Side-chain replacements in a minibinder against a bacterial nucleotidyltransferase domain

The surface covered by this binder includes a largely hydrophobic helix face, a cluster of acidic side chains and several neighbouring loops. It belongs to a bacterial polymerase beta nucleotidyltransferase domain-containing protein, which the 81-residue minibinder meets with its first and third helices.

Target: MIDTTQYSKQIVPILKRYSVPKAAFFGSVVDGKYVPGKSDIDILVQPADGMSLMDFIGLKQDIEDAIGTEVDLVSYNGMSKYIKDSILSNEQVFYETT

Starting binder: MSKEELEENERILKELITTLLQYIAVAYFLGSKEGKKKGKRQVREAAKFVKENMPPRKKRVYMRYLAKLAKRHLGVKLKLN

Here is the predicted structure of the unmutated complex.
Amino acid sequence: MIDTTQYSKQIVPILKRYSVPKAAFFGSVVDGKYVPGKSDIDILVQPADGMSLMDFIGLKQDIEDAIGTEVDLVSYNGMSKYIKDSILSNEQVFYETT
Amino acid sequence: MSKEELEENERILKELITTLLQYIAVAYFLGSKEGKKKGKRQVREAAKFVKENMPPRKKRVYMRYLAKLAKRHLGVKLKLN
């Protein structure tokens, strides 16, 4: 597992600007298979209520610009039940309001 | 196109992309050849929808997004025109 703190420290302010209430790392970053320069950083987000597709893509781009590497941004909202269990068993929540 | 037509097209595209991201996740995390195959089909369907239904500026933004997903995760090169 890589040190995700350097990424979360940069990502959290952006999530706050987009009013995102929850985010987690998942995938290779969490399971130790991450290869810098080859792997994307996989991030789950809970979209703010009413977030448009353009906002979602903009959020992804702003995160990529901040951390200097590509991310895969996935919404908690669109996840089918059968992959949800697999992904959530391997998630590392790094931001959640409340 | 009308504001209503654009809003409906955005809704449809959002659903196509949501499904695409699920297939990418299944292919990636479950090692699913079927997930990858469906992802390739889905990204091409989403790209076709964008080309046919989106105004030029949004077409450019959405096609770049889809092309990146296709190349990195599915081994597919989309035509951007």
């Amino acid at each position: 597992m890589i040190d995700t703190t350097q990424y979360s420290k940069q990502i959290v302010p952006i999530l706050k600007r987009y009013s995102v209430p929850k985010a987690a790392f998942f995938g290779s970053v969490v399971d130790g298979k991450y290869v810098p320069g080859k792997s994307d950083i996989d991030i789950l987000v809970q979209p703010a209520d009413g977030m448009s597709l353009m906002d979602f893509i903009g959020l992804k781009q702003d995160i990529e610009d901040a951390i200097g590497t590509e991310v895969d941004l996935v919404s908690y909202n669109g996840m089918s039940k059968y992959i949800k269990d697999s992904i959530l068993s391997n998630e590392q929540v790094f931001y959640e309001t409340t | 196109m009308s504001k209503e037509e654009l809003e409906e097209n955005e809704r449809i595209l959002k659903e196509l992309i949501t499904t695409l991201l699920q297939y990418i996740a299944v292919a990636y995390f479950l090692g699913s050849k079927e997930g990858k195959k469906k992802g390739k089909r889905q990204v091409r369907e989403a790209a076709k929808f964008v080309k046919e239904n989106m105004p030029p500026r949004k077409k450019r933004v959405y096609m770049r997004y889809l092309a990146k997903l296709a190349k990195r995760h599915l081994g597919v090169k989309l035509k951007l025109n």

Every structure and outcome here is computed by a prediction model, and none is measured in an assay. Each mutant carries replacements in the binder and is compared with the parent sequence, the best design up to that point.

Ile17 in helix 1 rests on target Leu53, and His73 in helix 3 hydrogen-bonds to target Asp72. What do I17V and H73R do together?

Prediction: The modelled interaction gets stronger, and both replacements are kept. Val17 still touches Leu53, while Arg73 forms salt bridges with target Asp40 and Asp72. Charge pairing is a plausible cause, though neither replacement is tested alone.

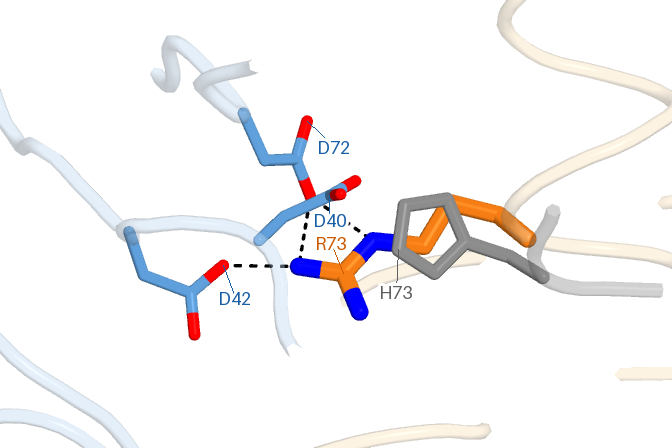
H73R, with the old side chain gray, the new one orange, and target Asp40, Asp42 and Asp72 blue. Here and below, any dashes link polar atoms that lie close in one sampled model; the text counts only contacts that most of the models share.

Gln22 in helix 1 hydrogen-bonds to the backbone of target Gly78. How does Q22S fare?

Prediction: Predicted binding is unchanged, and the parent sequence stays. The shorter serine only grazes the loop, but binder Thr18 now meets Gly78, perhaps compensating.

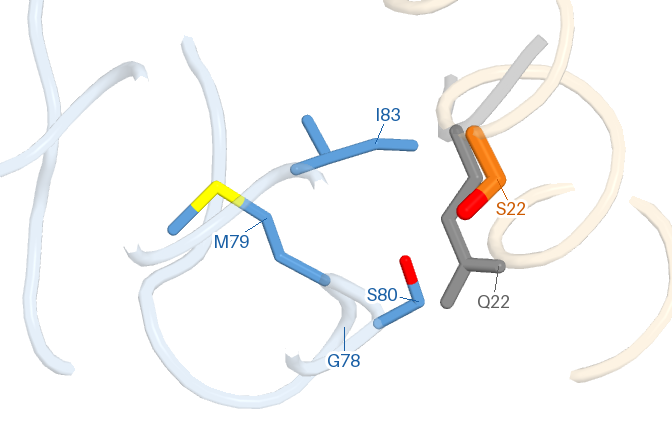
Q22S beside target Gly78, Met79, Ser80 and Ile83.

In helix 3, Arg72 pairs with target Asp40 and Glu70, and Arg73 with target Asp40 and Asp72. What follows from R72N with R73Y?

Prediction: A large predicted loss. The model cannot place the binder reliably, probably because two positive charges facing the acidic cluster disappear at once.

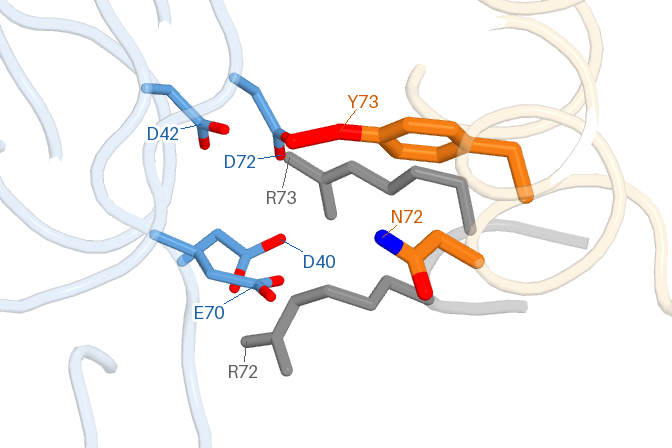
R72N and R73Y near target Asp40, Asp42, Glu70 and Asp72.

Leu69 in helix 3 just brushes target Asp72. Does L69N matter?

Prediction: It is predicted to be harmless, though it is not adopted. Asn69 makes no consistent contact, suggesting that this position adds little to the interface.

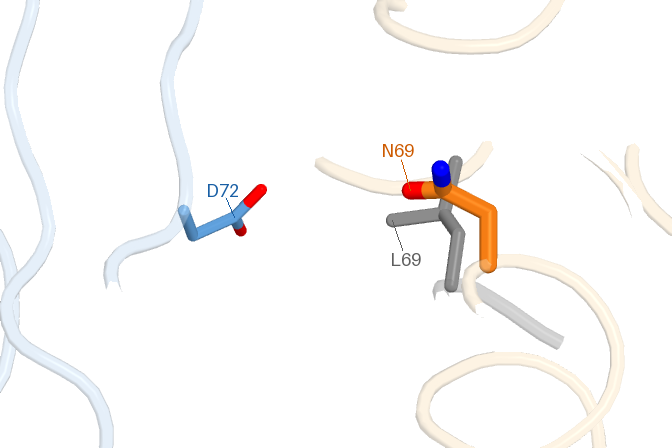
L69N near target Asp72.

In helix 1, Leu13 lies against target Leu53, and Tyr28 hydrogen-bonds to the backbone of target Ser28. What about L13W with Y28K?

Prediction: This mutant scores far below the parent sequence and has no dependable bound arrangement. Tryptophan may be too bulky beside Leu53, but this pair alone cannot assign the blame.

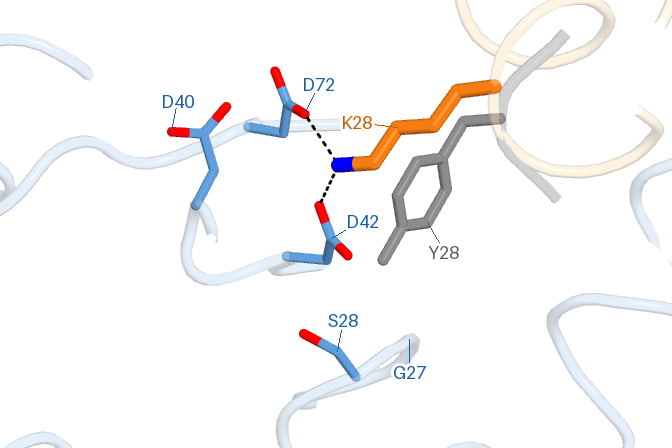
Y28K near target Ser28, Asp42 and Asp72.

Now Y28K, at the same contact with target Ser28, comes with Y65F in helix 3, where tyrosine leans on target Ile57 and Lys60. Which way does it go?

Prediction: Predicted binding is improved, and both replacements enter the parent sequence. Lys28 forms salt bridges with target Asp42 and Asp72, Phe65 keeps the tyrosine's partners, and binder Phe29 gains contact with target Phe26. Since lysine is accepted here, L13W becomes the likelier cause of the previous loss.

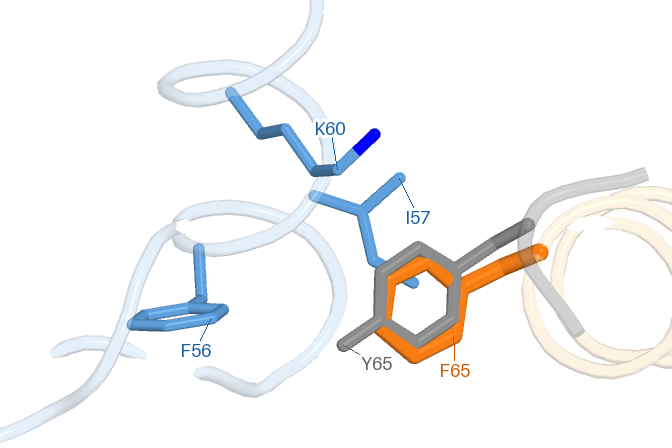
Y65F beside target Phe56, Ile57 and Lys60.

Phe29 in helix 1 covers target Phe26, Gly27 and Asp42, while Phe65 sits on target Ile57 and Lys60. What happens with F29D and F65E?

Prediction: The modelled interaction gets much weaker, and the binder's placement becomes uncertain. Both rings give way to carboxylates, which are probably costly to bury against nonpolar surface.

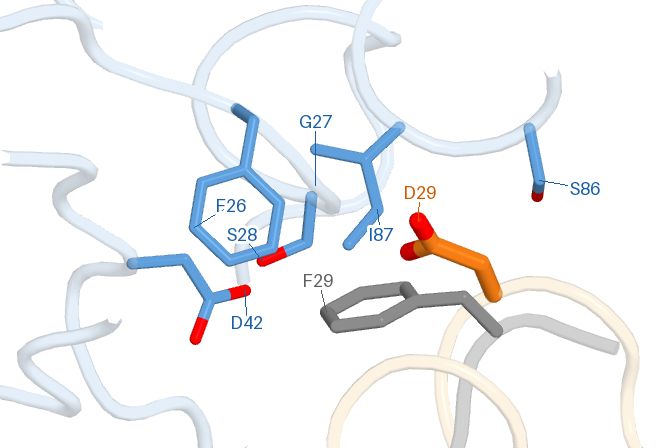
F29D near target Phe26, Gly27 and Asp42.

Suppose F29D, again facing target Phe26, is paired with K14E, where the helix 1 lysine hydrogen-bonds to the backbone of target Met51. What then?

Prediction: Predicted binding is reduced. Glu14 hardly reaches Met51, and Asp29 lies close to the like charge of target Asp42. Either could contribute.

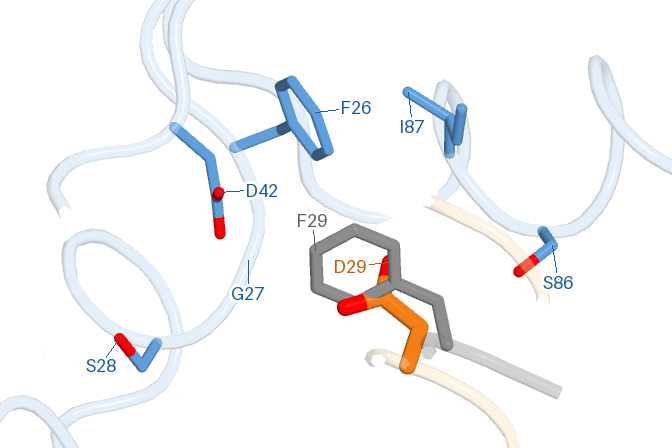
F29D with target Phe26, Asp42 and Ile87.

F65Y restores a hydroxyl to the ring lying on target Ile57 and Lys60. Does the ranking move?

Prediction: The mutant scores about level, so Phe65 stays. Tyrosine touches the same residues, which points to Y28K as the source of the earlier gain.

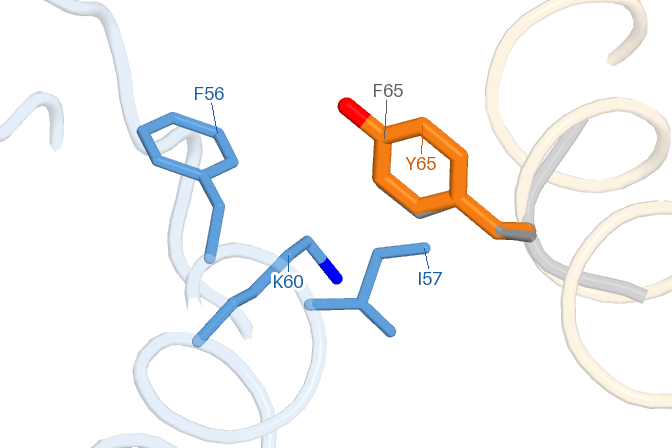
F65Y beside target Phe56, Ile57 and Lys60.

Thr18 in helix 1 skims target Asn77 and Gly78. What does the similarly shaped valine of T18V bring?

Prediction: A predicted loss. Val18 settles on target Ser75, binder Gln22 shifts its hydrogen bond from Gly78 to Asn77, and binder Phe29 leaves target Phe26. Trading a hydroxyl for a methyl may nudge the helix out of position.

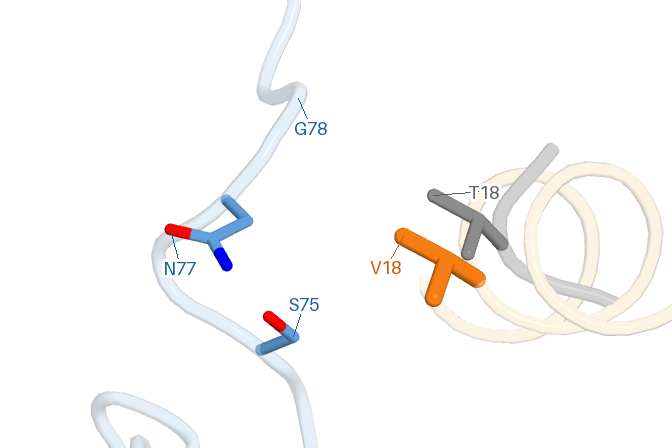
T18V near target Ser75, Asn77 and Gly78.

Gln22 touches target Gly78 and Met79, and Tyr62 in helix 3 spans target Leu53, Met54 and Ile57. How do Q22Y and Y62N fare?

Prediction: They score far below the parent sequence, leaving no trustworthy complex. Asparagine seems too small and polar to cover the hydrophobic patch, and Tyr22 might also crowd the loop.

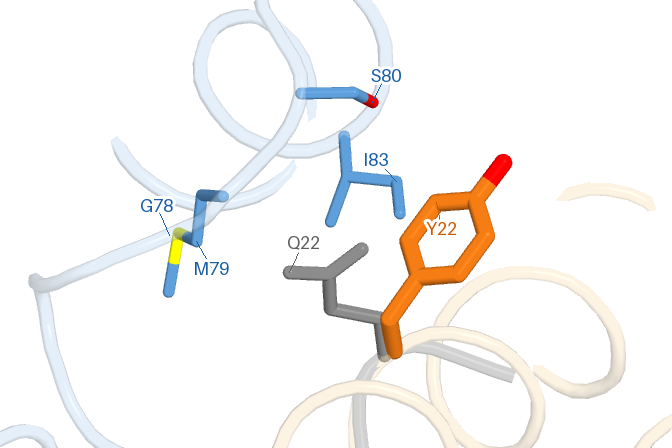
Q22Y, laid onto the earlier design's pose, near target Gly78 and Met79.

Leu13 contacts target Leu53, and Val61 in helix 3 contacts target Met54. What comes of L13Y with V61M?

Prediction: Predicted binding is sharply reduced, and the model settles on no clear placement. Both side chains grow, possibly overfilling a close fit.

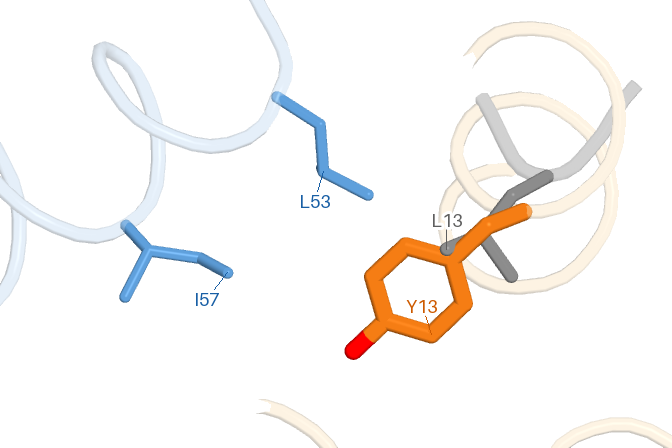
L13Y beside target Leu53 and Ile57.

In helix 3, Lys58 rests on target Met54, while Lys68 pairs with target Glu64 and Glu70 near the like charge of target Lys60. What is the net effect of K58I and K68N?

Prediction: The modelled interaction gets weaker. Both new residues make only glancing contacts, so the lost packing and salt bridges apparently outweigh any relief from repulsion.

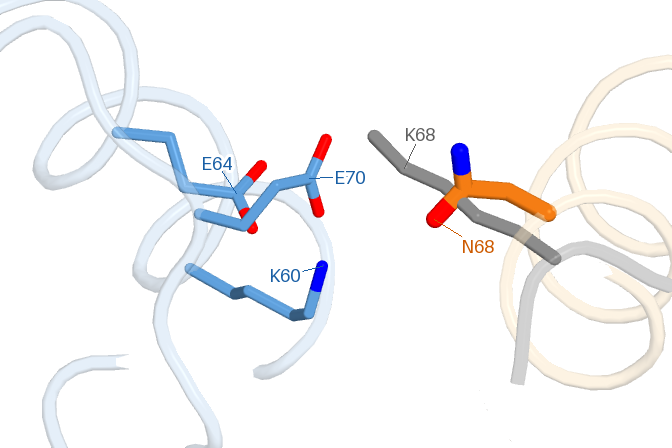
K68N near target Lys60, Glu64 and Glu70.

What does R72N do alone, given that Arg72 pairs with target Asp40 and Glu70?

Prediction: Predicted binding is unchanged, and Arg72 is retained. Asn72 scarcely meets Glu70, but binder Arg73 picks up that salt bridge. The earlier loss with R72N and R73Y thus probably reflects R73Y, or the removal of both arginines.

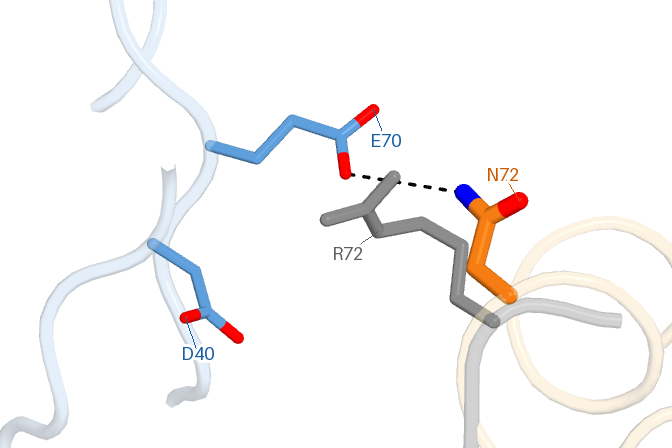
R72N near target Asp40 and Glu70.

Return to Leu13 on target Leu53 and Val61 on target Met54. How does L13P do alongside V61M?

Prediction: The pair is predicted to be very harmful, with no reliable docking. Proline lacks the backbone amide hydrogen and may disrupt helix 1, although V61M, common to both losses, cannot be cleared.

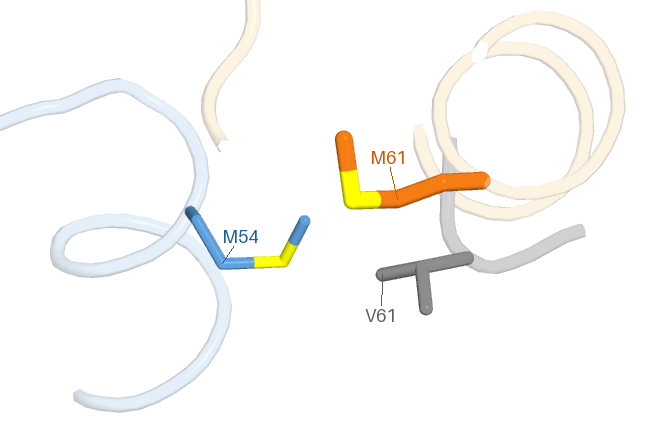
V61M, laid onto the earlier design's pose, beside target Met54.

Gln22 meets target Gly78 and Met79, and Phe65 meets target Ile57 and Lys60. Where do Q22H and F65G rank?

Prediction: Far below the parent sequence, with the binder's position unresolved. Glycine removes the ring and tends to destabilize helices, making it a likely contributor, but the histidine's share is unknown.

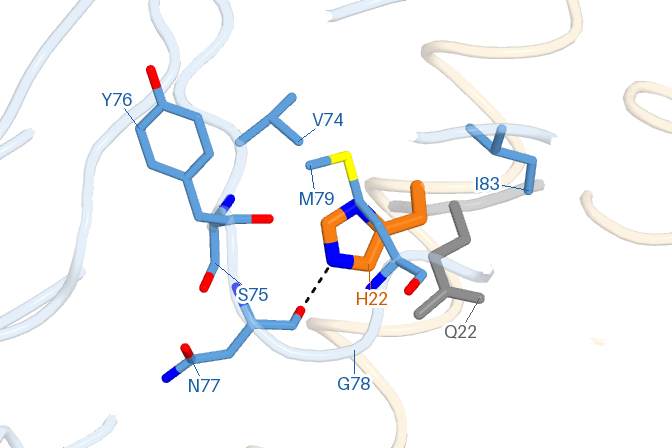
Q22H near target Asn77, Gly78 and Met79.

Ala25 in helix 1 lightly touches target Ile83 and Ile87. What does A25Q do?

Prediction: A large predicted gain, and this mutant becomes the parent sequence. Gln25 hydrogen-bonds to the backbone of target Gly78 and Ser80 and lies against target Met79 and Ile83. Binder Val26 moves to target Tyr82, and binder Phe29 reaches Ile83. Glutamine appears to fill spare room while satisfying the loop's polar backbone.

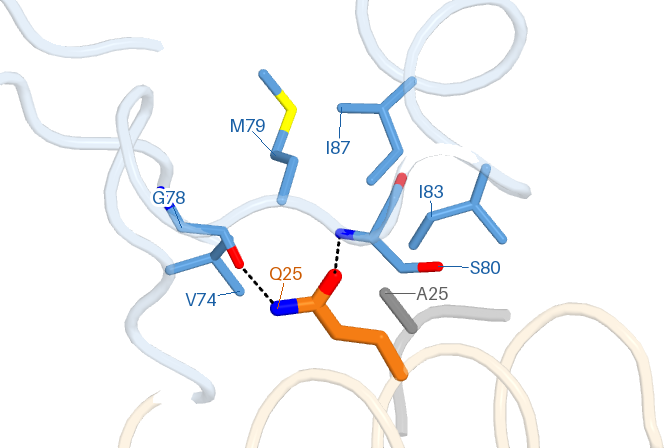
A25Q among target Gly78, Met79, Ser80 and Ile83.

Phe29 now touches target Phe26 and Ile83, and Tyr62 still covers target Leu53, Met54 and Ile57. What about F29Y with Y62R?

Prediction: The modelled interaction gets much weaker. Tyr29 adds hydrogen bonds to target Asp42 and Asp72, but Arg62 keeps only Met54. Lost hydrophobic coverage is the likelier cause, though the replacements are not separated.

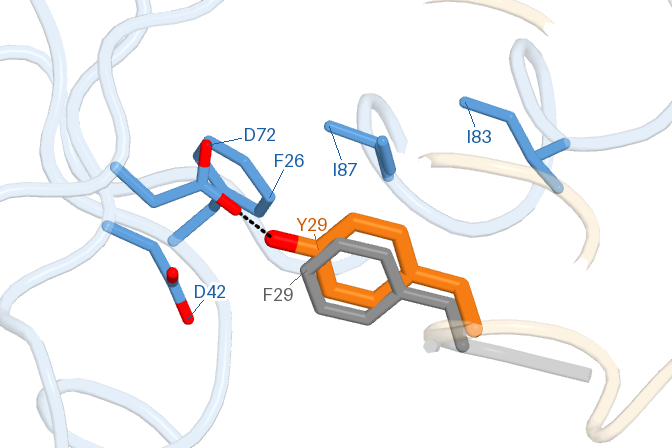
F29Y near target Phe26, Asp42, Asp72 and Ile83.

Phe65 rests on target Ile57. How does another hydrophobic residue fare in F65I?

Prediction: Predicted binding is greatly reduced. Ile65 still touches Ile57, so that contact does not explain the drop. Elsewhere, binder Gln25 loses target Met79 and binder Lys58 loses target Met54, hinting that a branched side chain seats the binder differently from a flat ring.

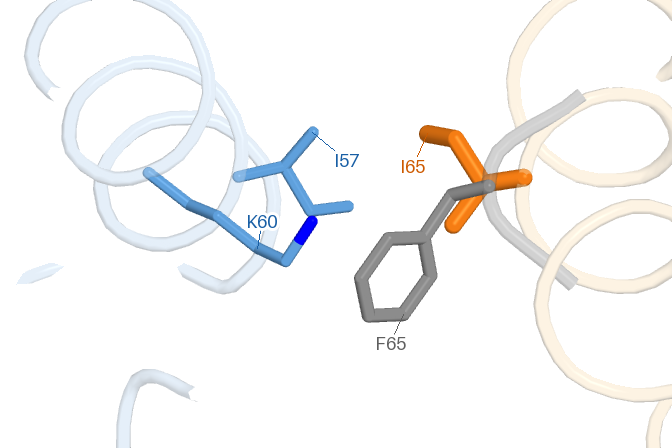
F65I beside target Ile57 and Lys60.

The best design overall carries I17V, A25Q, Y28K, Y65F and H73R. It scores far above the start, and its interface is predicted with confidence.

Final binder: MSKEELEENERILKELVTTLLQYIQVAKFLGSKEGKKKGKRQVREAAKFVKENMPPRKKRVYMRFLAKLAKRRLGVKLKLN

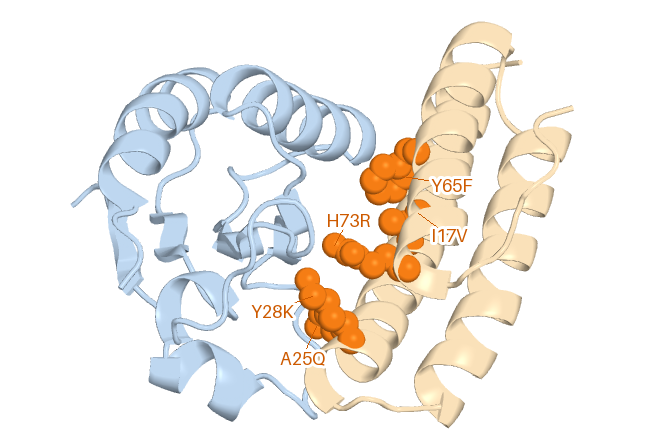
The final complex, with the target pale blue, the binder pale orange and side chains that differ from the start as orange spheres.

What does this target want from a binder? The predictions favor glutamine at binder position 25, bonding to the target's loop backbone at Gly78 and Ser80. They also favor positive side chains at binder positions 28 and 73, facing target Asp40, Asp42 and Asp72, and probably the lysines at binder positions 58 and 68. Aromatic rings appear to suit binder positions 29, 62 and 65, most clearly 65, where phenylalanine or tyrosine serves and isoleucine does not. Binder positions 22, 69 and 72 each tolerate a small polar residue.

The predictions disfavor valine at binder position 18. On the less certain evidence of paired replacements, they also argue against acids at 29 or 65, losing the ring at 62, removing both arginines at 72 and 73, and bulk or proline where binder Leu13 and Val61 meet target Leu53 and Met54.